Interviewer: The target is a dinitrogenase iron-molybdenum cofactor biosynthesis domain-containing protein.

Target sequence: MKIAVTSTGKTSDSQVDQRFGRAAYFIIVDTETMDFSAIENENVAAAGGAGISSAKAVIDACAEVVLTGNCGPNAERTLSVAGVKLYTGVAGTVSEAIELFRNGNLAEAGGPNVQSRFGTGN

Starting minibinder: QNMTAEELEDYMFDKLKNEMKQLKDEASEEEAKELQAFLKFFKRAFKKFMKAQKKGESDEEIEELFDIVLFLFDMILDRIRRLLRRLRQ

Co-folded model of the target and the binder:
Amino acid sequence: MKIAVTSTGKTSDSQVDQRFGRAAYFIIVDTETMDFSAIENENVAAAGGAGISSAKAVIDACAEVVLTGNCGPNAERTLSVAGVKLYTGVAGTVSEAIELFRNGNLAEAGGPNVQSRFGTGN
Amino acid sequence: QNMTAEELEDYMFDKLKNEMKQLKDEASEEEAKELQAFLKFFKRAFKKFMKAQKKGESDEEIEELFDIVLFLFDMILDRIRRLLRRLRQ
């Protein structure tokens, strides 16, 4: 499957970007092959709607999972509607974030400890 | 009554099915995996749209959900049509 990581730069040594909608880059990784690609975020300077547009960009990149620092409610909703899993509060380098995800050491936003009709069991 | 939403469902899914049928198993394994991911996104979004229609959510909520449905629909069709053009060459 493919995951998207918000990144301050083009490489896996870059830091996770703490803003989803205005992240500098999305690093798309195929967890089966470990192939990486970088997508420059066209929304970094947008006046508004950056969260929704960035969510659409990662969906268009076939990402089923997003790793990021902070994510606004509009972006979170767009990802949730498509069924994309979102992990927030992620720090460190992109490569470190990917390892945490692969090892099961990240908690999904609104995950198993939240009894909500949002984001679960669609 | 939500008959228009049900008719829209039939139209959109039949359209996607017919377009994918033209690929005739000629898509690569990676291309097929990507299309399956897009179809999952579309099905999930459409289900939420239908649920909002049935609950009588606000026009703004329904419109926002439908915009996402249309985005996914157009994205899948564009991807399939680009694949078909490549295969015809």

All structures and binding effects here are computed predictions, not laboratory measurements.

What happens when the binder takes Lys47 to Ser and Met75 to Ile?

Designer: This design scores above the start and becomes the incumbent, the base for further edits. Ile75, in helix 3, rests against target Asp60 as Met did, while position 47, in helix 2, has no lasting target contact either way. Binder Asp67 gains a salt bridge to target Lys56, which may help, but neither edit can be credited alone.

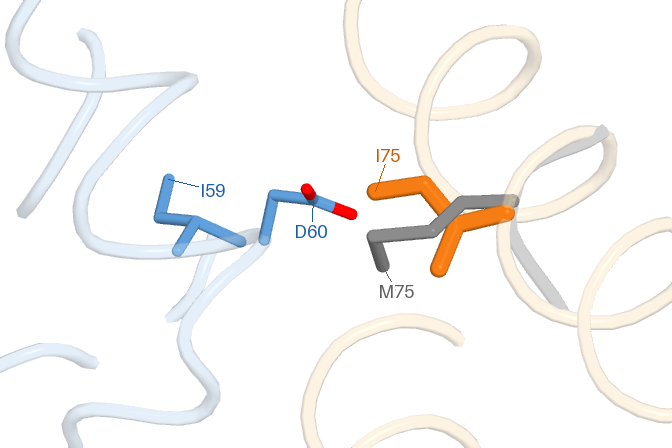
Met75 to Ile near target Ile59 and Asp60, with the old side chain gray, the new one orange and target residues blue. Here and below, any dashes link polar atoms that lie close in one sampled model; the text follows the consensus of the predictions, so the two can differ.

Interviewer: What about Lys33 to Arg, Phe38 to Tyr, Lys48 to Glu and Phe71 to Val?

Designer: It scores far below the incumbent. No reliable bound arrangement emerges, so the cause is unclear. The edits put several contacts at risk: Lys33 paired with target Glu32, Phe38 lay against target Asp60 and Cys62, Lys48 against target Val81, and Phe71 against target Lys56 and Ile59.

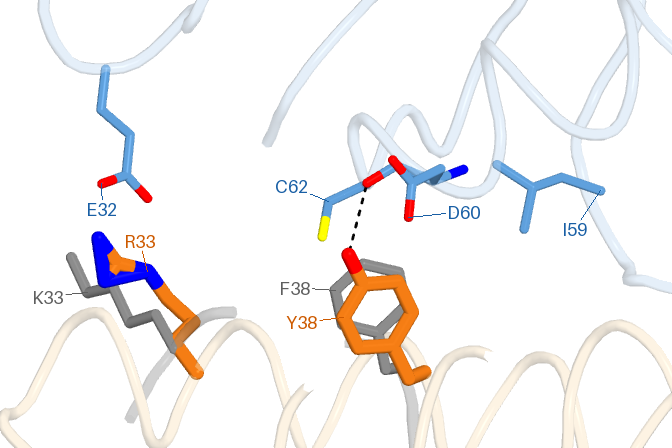
Phe38 to Tyr and Lys33 to Arg, with target Glu32, Ile59, Asp60 and Cys62.

Interviewer: And Glu34 to Asp, Ala37 to Val, Met50 to Arg and Ile75 to Leu?

Designer: This is expected to be a stronger binder, and all four edits carry forward. In helix 2, Ala37 only grazed target Cys62, whereas the larger Val sits against both Cys62 and target Glu64. That fuller fit is a plausible contributor. Asp34 keeps the salt bridge to target Lys2, Leu75 stays against target Asp60, and position 50 remains outside the interface. Binder Asp67 loses its salt bridge.

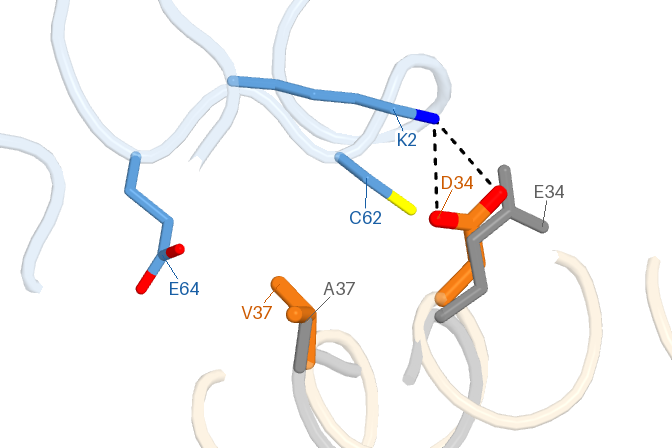
Glu34 to Asp and Ala37 to Val, with target Lys2, Cys62 and Glu64.

Interviewer: How do Phe41 to Tyr and Glu61 to Trp fare?

Designer: They score about level with the incumbent, which stays. Phe41, in helix 2, spans target Ile59, Cys62, Glu64, Ala82 and Val84. Tyr adds a hydrogen bond to the backbone of target Ala63 but gives up Cys62 and Glu64. Trp61 trades a salt bridge with target Arg77 for packing against it and Val81. Gains and losses may cancel.

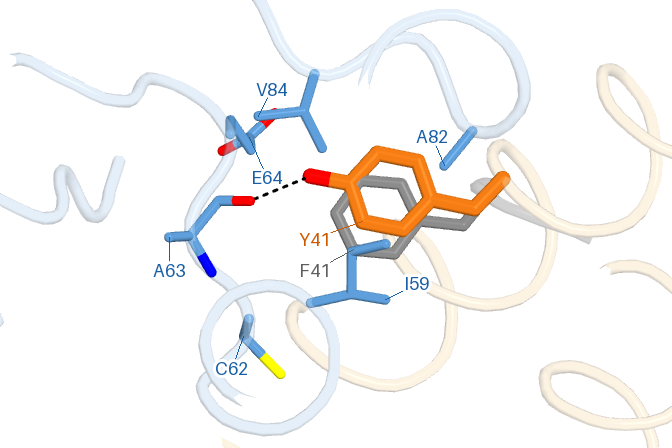
Phe41 to Tyr among target Ile59, Cys62, Ala63, Glu64, Ala82 and Val84.

Interviewer: What follows from Ala45 to Leu and Arg82 to Asn?

Designer: A much weaker binder is expected. Position 45, in helix 2, touches target Val81 before and after, and binder position 82 has no stable contact with the target. The contacts don't explain the drop, though Leu may be too bulky where the helix approaches closely.

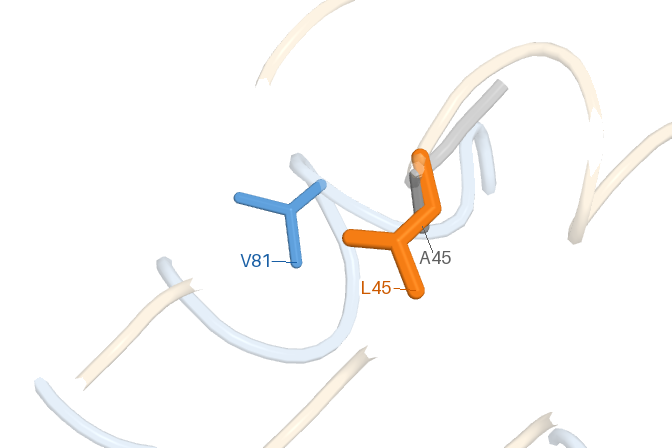
Ala45 to Leu beside target Val81.

Interviewer: And Ala45 to Val with Leu75 to Met?

Designer: That pair scores below the incumbent. Val45 reaches target Ala82 as well as Val81, and Met75 still meets target Asp60, but binder Arg44 loses its hydrogen bond to the backbone of target Gly83. Extra bulk at 45 may again disturb the fit, though Met75 could share the blame.

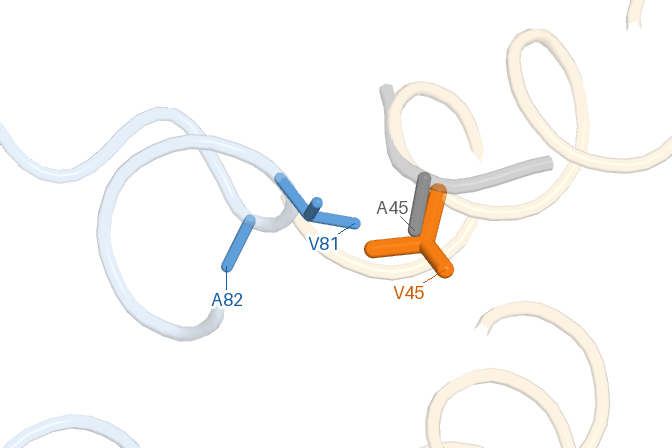
Ala45 to Val beside target Val81 and Ala82.

Interviewer: What about Phe38 to Val, Phe41 to Trp, Ile68 to Val and Phe71 to Glu?

Designer: The design scores far below the incumbent. Val38 loses target Asp60 and only skims Cys62. Trp41 adds target Ala63, Val68 keeps target Thr78 and Val81, and Glu71 bridges to target Lys56 but leaves Ile59. Binder Val37 and Arg44 lose packing too, suggesting that the altered sizes unseat helix 2.

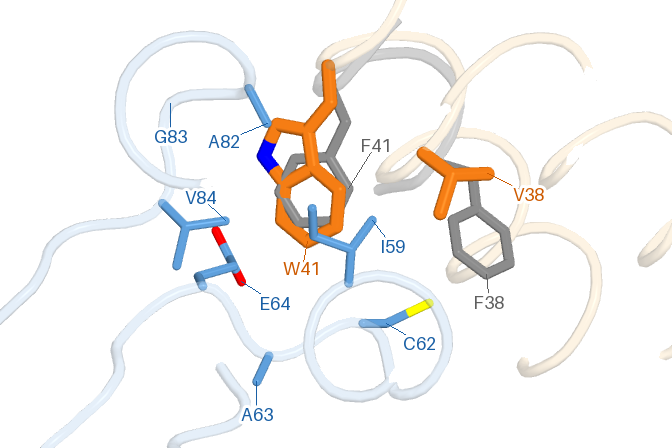
Phe41 to Trp and Phe38 to Val, with target Ile59, Cys62 through Glu64, and Ala82 through Val84.

Interviewer: How about Val37 to Thr and Leu75 to Lys?

Designer: Predicted binding is essentially unchanged, so neither is kept. Thr, shaped much like Val, preserves contact with target Cys62 and Glu64. Lys75 adds a salt bridge to target Asp60, perhaps offset by the cost of removing water from polar groups.

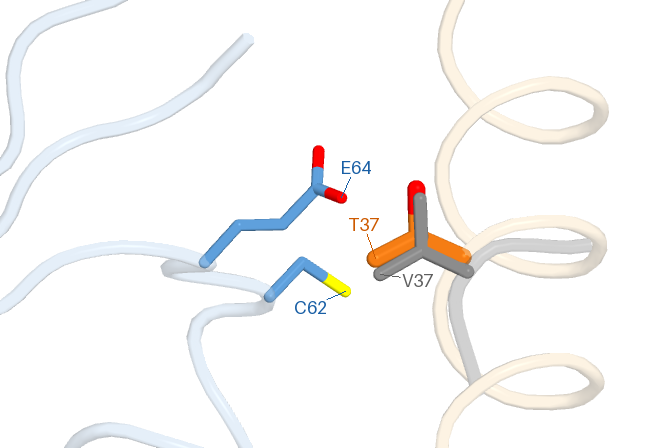
Val37 to Thr beside target Cys62 and Glu64.

Interviewer: And Leu75 to Phe with Arg79 to Gln?

Designer: This is expected to be a far weaker binder, and its placement on the target is uncertain. Both original helix 3 residues met target Asp60, Arg79 through a salt bridge and a backbone hydrogen bond. Removing that charge while adding a ring nearby may suit this acidic spot poorly.

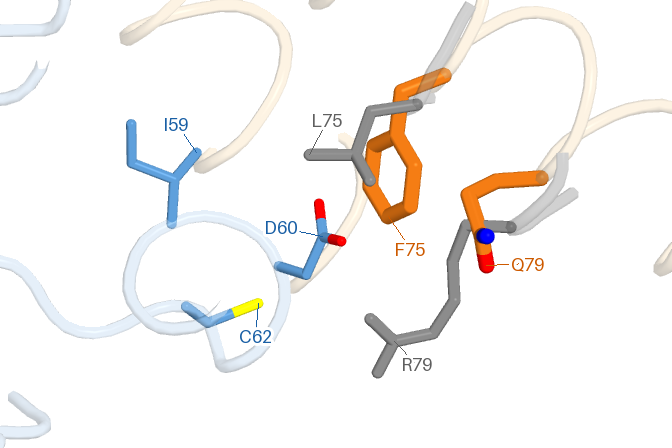
Leu75 to Phe and Arg79 to Gln, with target Ile59, Asp60 and Cys62.

Interviewer: What do Lys17 to Arg, Arg44 to Lys, Phe71 to Leu and Leu75 to Val do?

Designer: They score on a par with the incumbent and are set aside. Lys44 keeps target Ala82 but lacks the bond to Gly83. Leu71 gives up target Ile59, which binder Leu72 picks up, and Val75 adds target Lys56, so neighbours may compensate. Position 17, in helix 1, makes no persistent target contact.

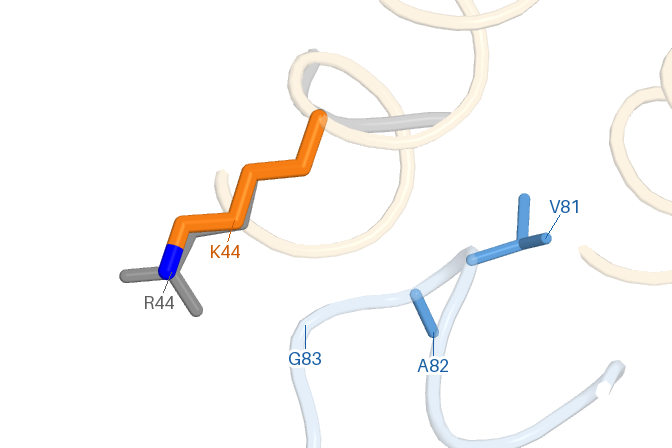
Arg44 to Lys near target Val81, Ala82 and Gly83.

Interviewer: What about the binder edits Glu61 to Asp, Glu64 to Arg, Leu72 to Trp and Arg79 to Lys?

Designer: Together they score far below the incumbent, with no dependable model of the complex. Both glutamates paired with target Arg77, so shortening one and reversing the other's charge could turn attraction into repulsion. Trp72 also adds bulk near target Ile59, and Lys79 may not reproduce Arg's bonds to target Asp60.

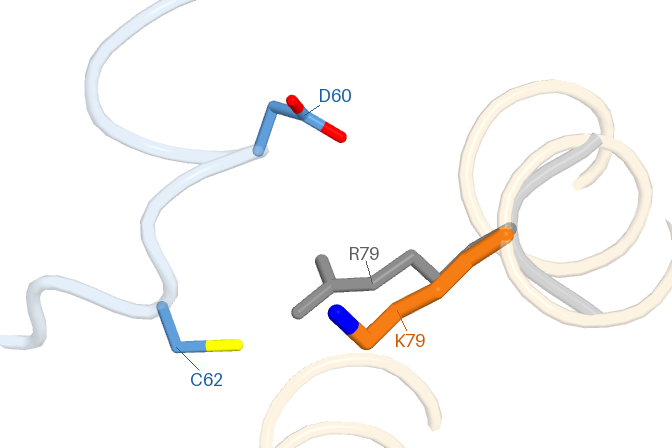
Arg79 to Lys, laid onto the incumbent's pose, with target Asp60 and Cys62.

Interviewer: And Asp34 to Glu with Phe71 to Leu?

Designer: It scores about the same, and the incumbent holds. Either acid at 34 pairs with target Lys2 and touches Cys62. Leu71 again releases target Ile59, while binder Phe38 and Leu72 take it up, possibly also making up for Leu75 leaving target Asp60.

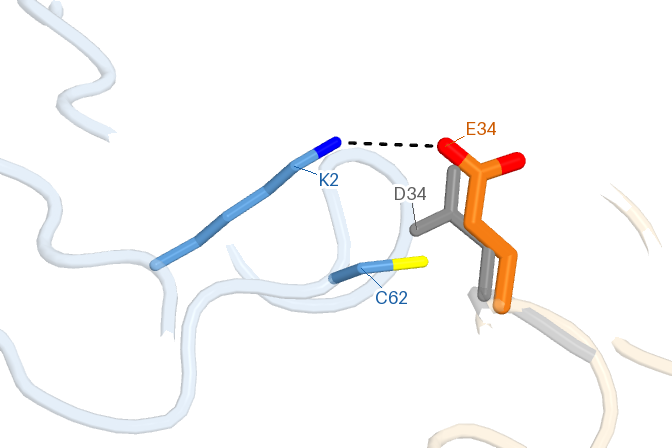
Asp34 to Glu beside target Lys2 and Cys62.

Interviewer: How do Asp34 to Val and Phe71 to Glu compare?

Designer: A weaker binder is expected. Val34 still touches target Cys62 but cannot pair with Lys2. Glu71 forms a salt bridge with target Lys56 and loses the nonpolar contact with Ile59. The new charge pair apparently fails to repay the losses.

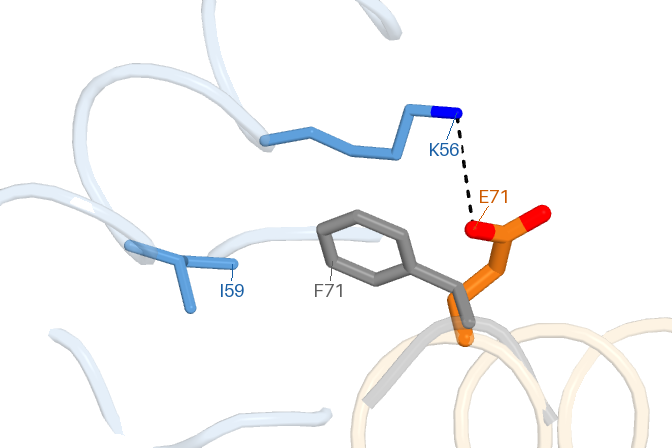
Phe71 to Glu beside target Lys56 and Ile59.

Interviewer: What about Phe38 to Lys and Phe71 to Met?

Designer: This design scores above the incumbent and replaces it. Lys38 retains packing against target Asp60 and Cys62, and adds a salt bridge and a backbone hydrogen bond to Asp60, as binder Arg79 loses those same bonds. Met71 keeps target Lys56 but not Ile59, and Leu75 now reaches Lys56 too. Lysine's long stem and charged tip seem to suit this site, though its effect cannot be separated from Met71's.

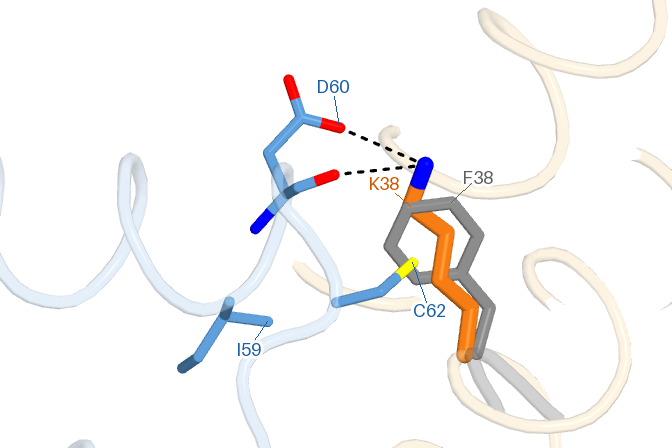
Phe38 to Lys near target Ile59, Asp60 and Cys62.

Interviewer: And Arg44 to Leu with Leu75 to Tyr?

Designer: The pair scores below the new incumbent. Leu44's side chain cannot hydrogen-bond to target Gly83 and only brushes Ala82. Tyr75 keeps target Asp60 but loses Lys56. Either loss could matter.

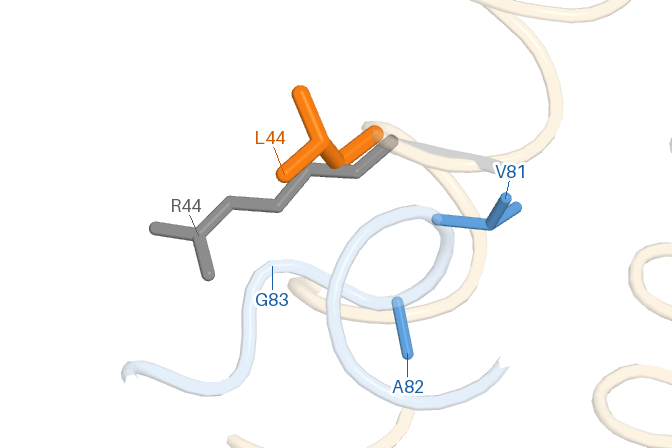
Arg44 to Leu near target Val81, Ala82 and Gly83.

Interviewer: What happens with Arg44 to Lys and Gln53 to Val?

Designer: Expected binding hardly moves, and the incumbent stays. Lys44 loses the bond to target Gly83 but remains against Ala82, while position 53 has no regular target partner. That hydrogen bond therefore looks dispensable when a long, positive side chain remains.

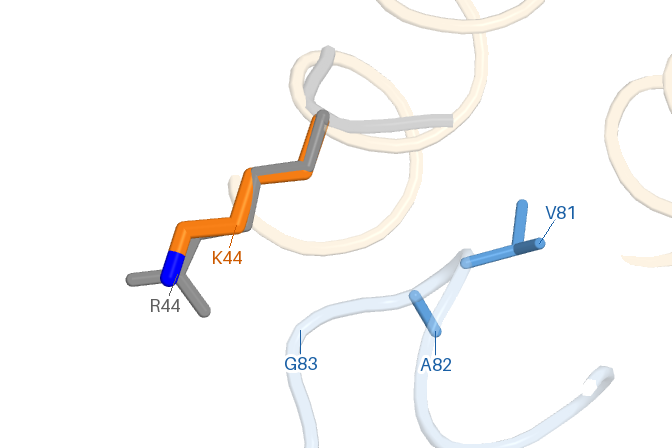
Arg44 to Lys beside target Val81, Ala82 and Gly83.

Interviewer: Which design is best overall?

Designer: The one that introduces Lys38 and Met71. It scores far above the start, with a confidently predicted interface, and carries Glu34 to Asp, Ala37 to Val, Phe38 to Lys, Lys47 to Ser, Met50 to Arg, Phe71 to Met and Met75 to Leu.

Final sequence: QNMTAEELEDYMFDKLKNEMKQLKDEASEEEAKDLQVKLKFFKRAFSKFRKAQKKGESDEEIEELFDIVLMLFDLILDRIRRLLRRLRQ

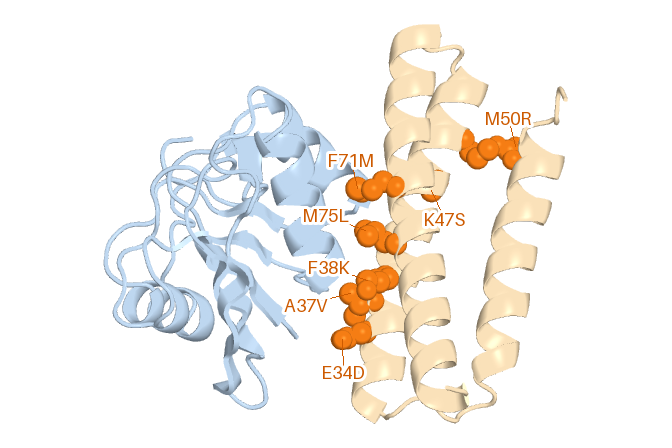
The final complex, with the target pale blue, the binder pale orange and side chains that differ from the start as orange spheres.

Interviewer: What does this target want from a binder?

Designer: The predictions favor a nonpolar centre edged with complementary charges, though grouped edits make each preference an inference. On binder helix 2, they favor Phe or Tyr at 41 over target Ile59, Ala82 and Val84, a small Ala45 against target Val81, and Val or Thr at 37. Around these sit an acid at 34 for target Lys2, Lys38 for target Asp60, and Arg or Lys at 44.

On helix 3, they favor keeping Leu65 and Ile68 against target Val81, an acid facing target Arg77, a nonpolar residue such as Met at 71, and a non-aromatic one such as Leu at 75. They argue against enlarging 45, placing Glu at 71 or a ring at 75, and removing the charged partners of target Lys2, Asp60 or Arg77 unless another residue fills the role.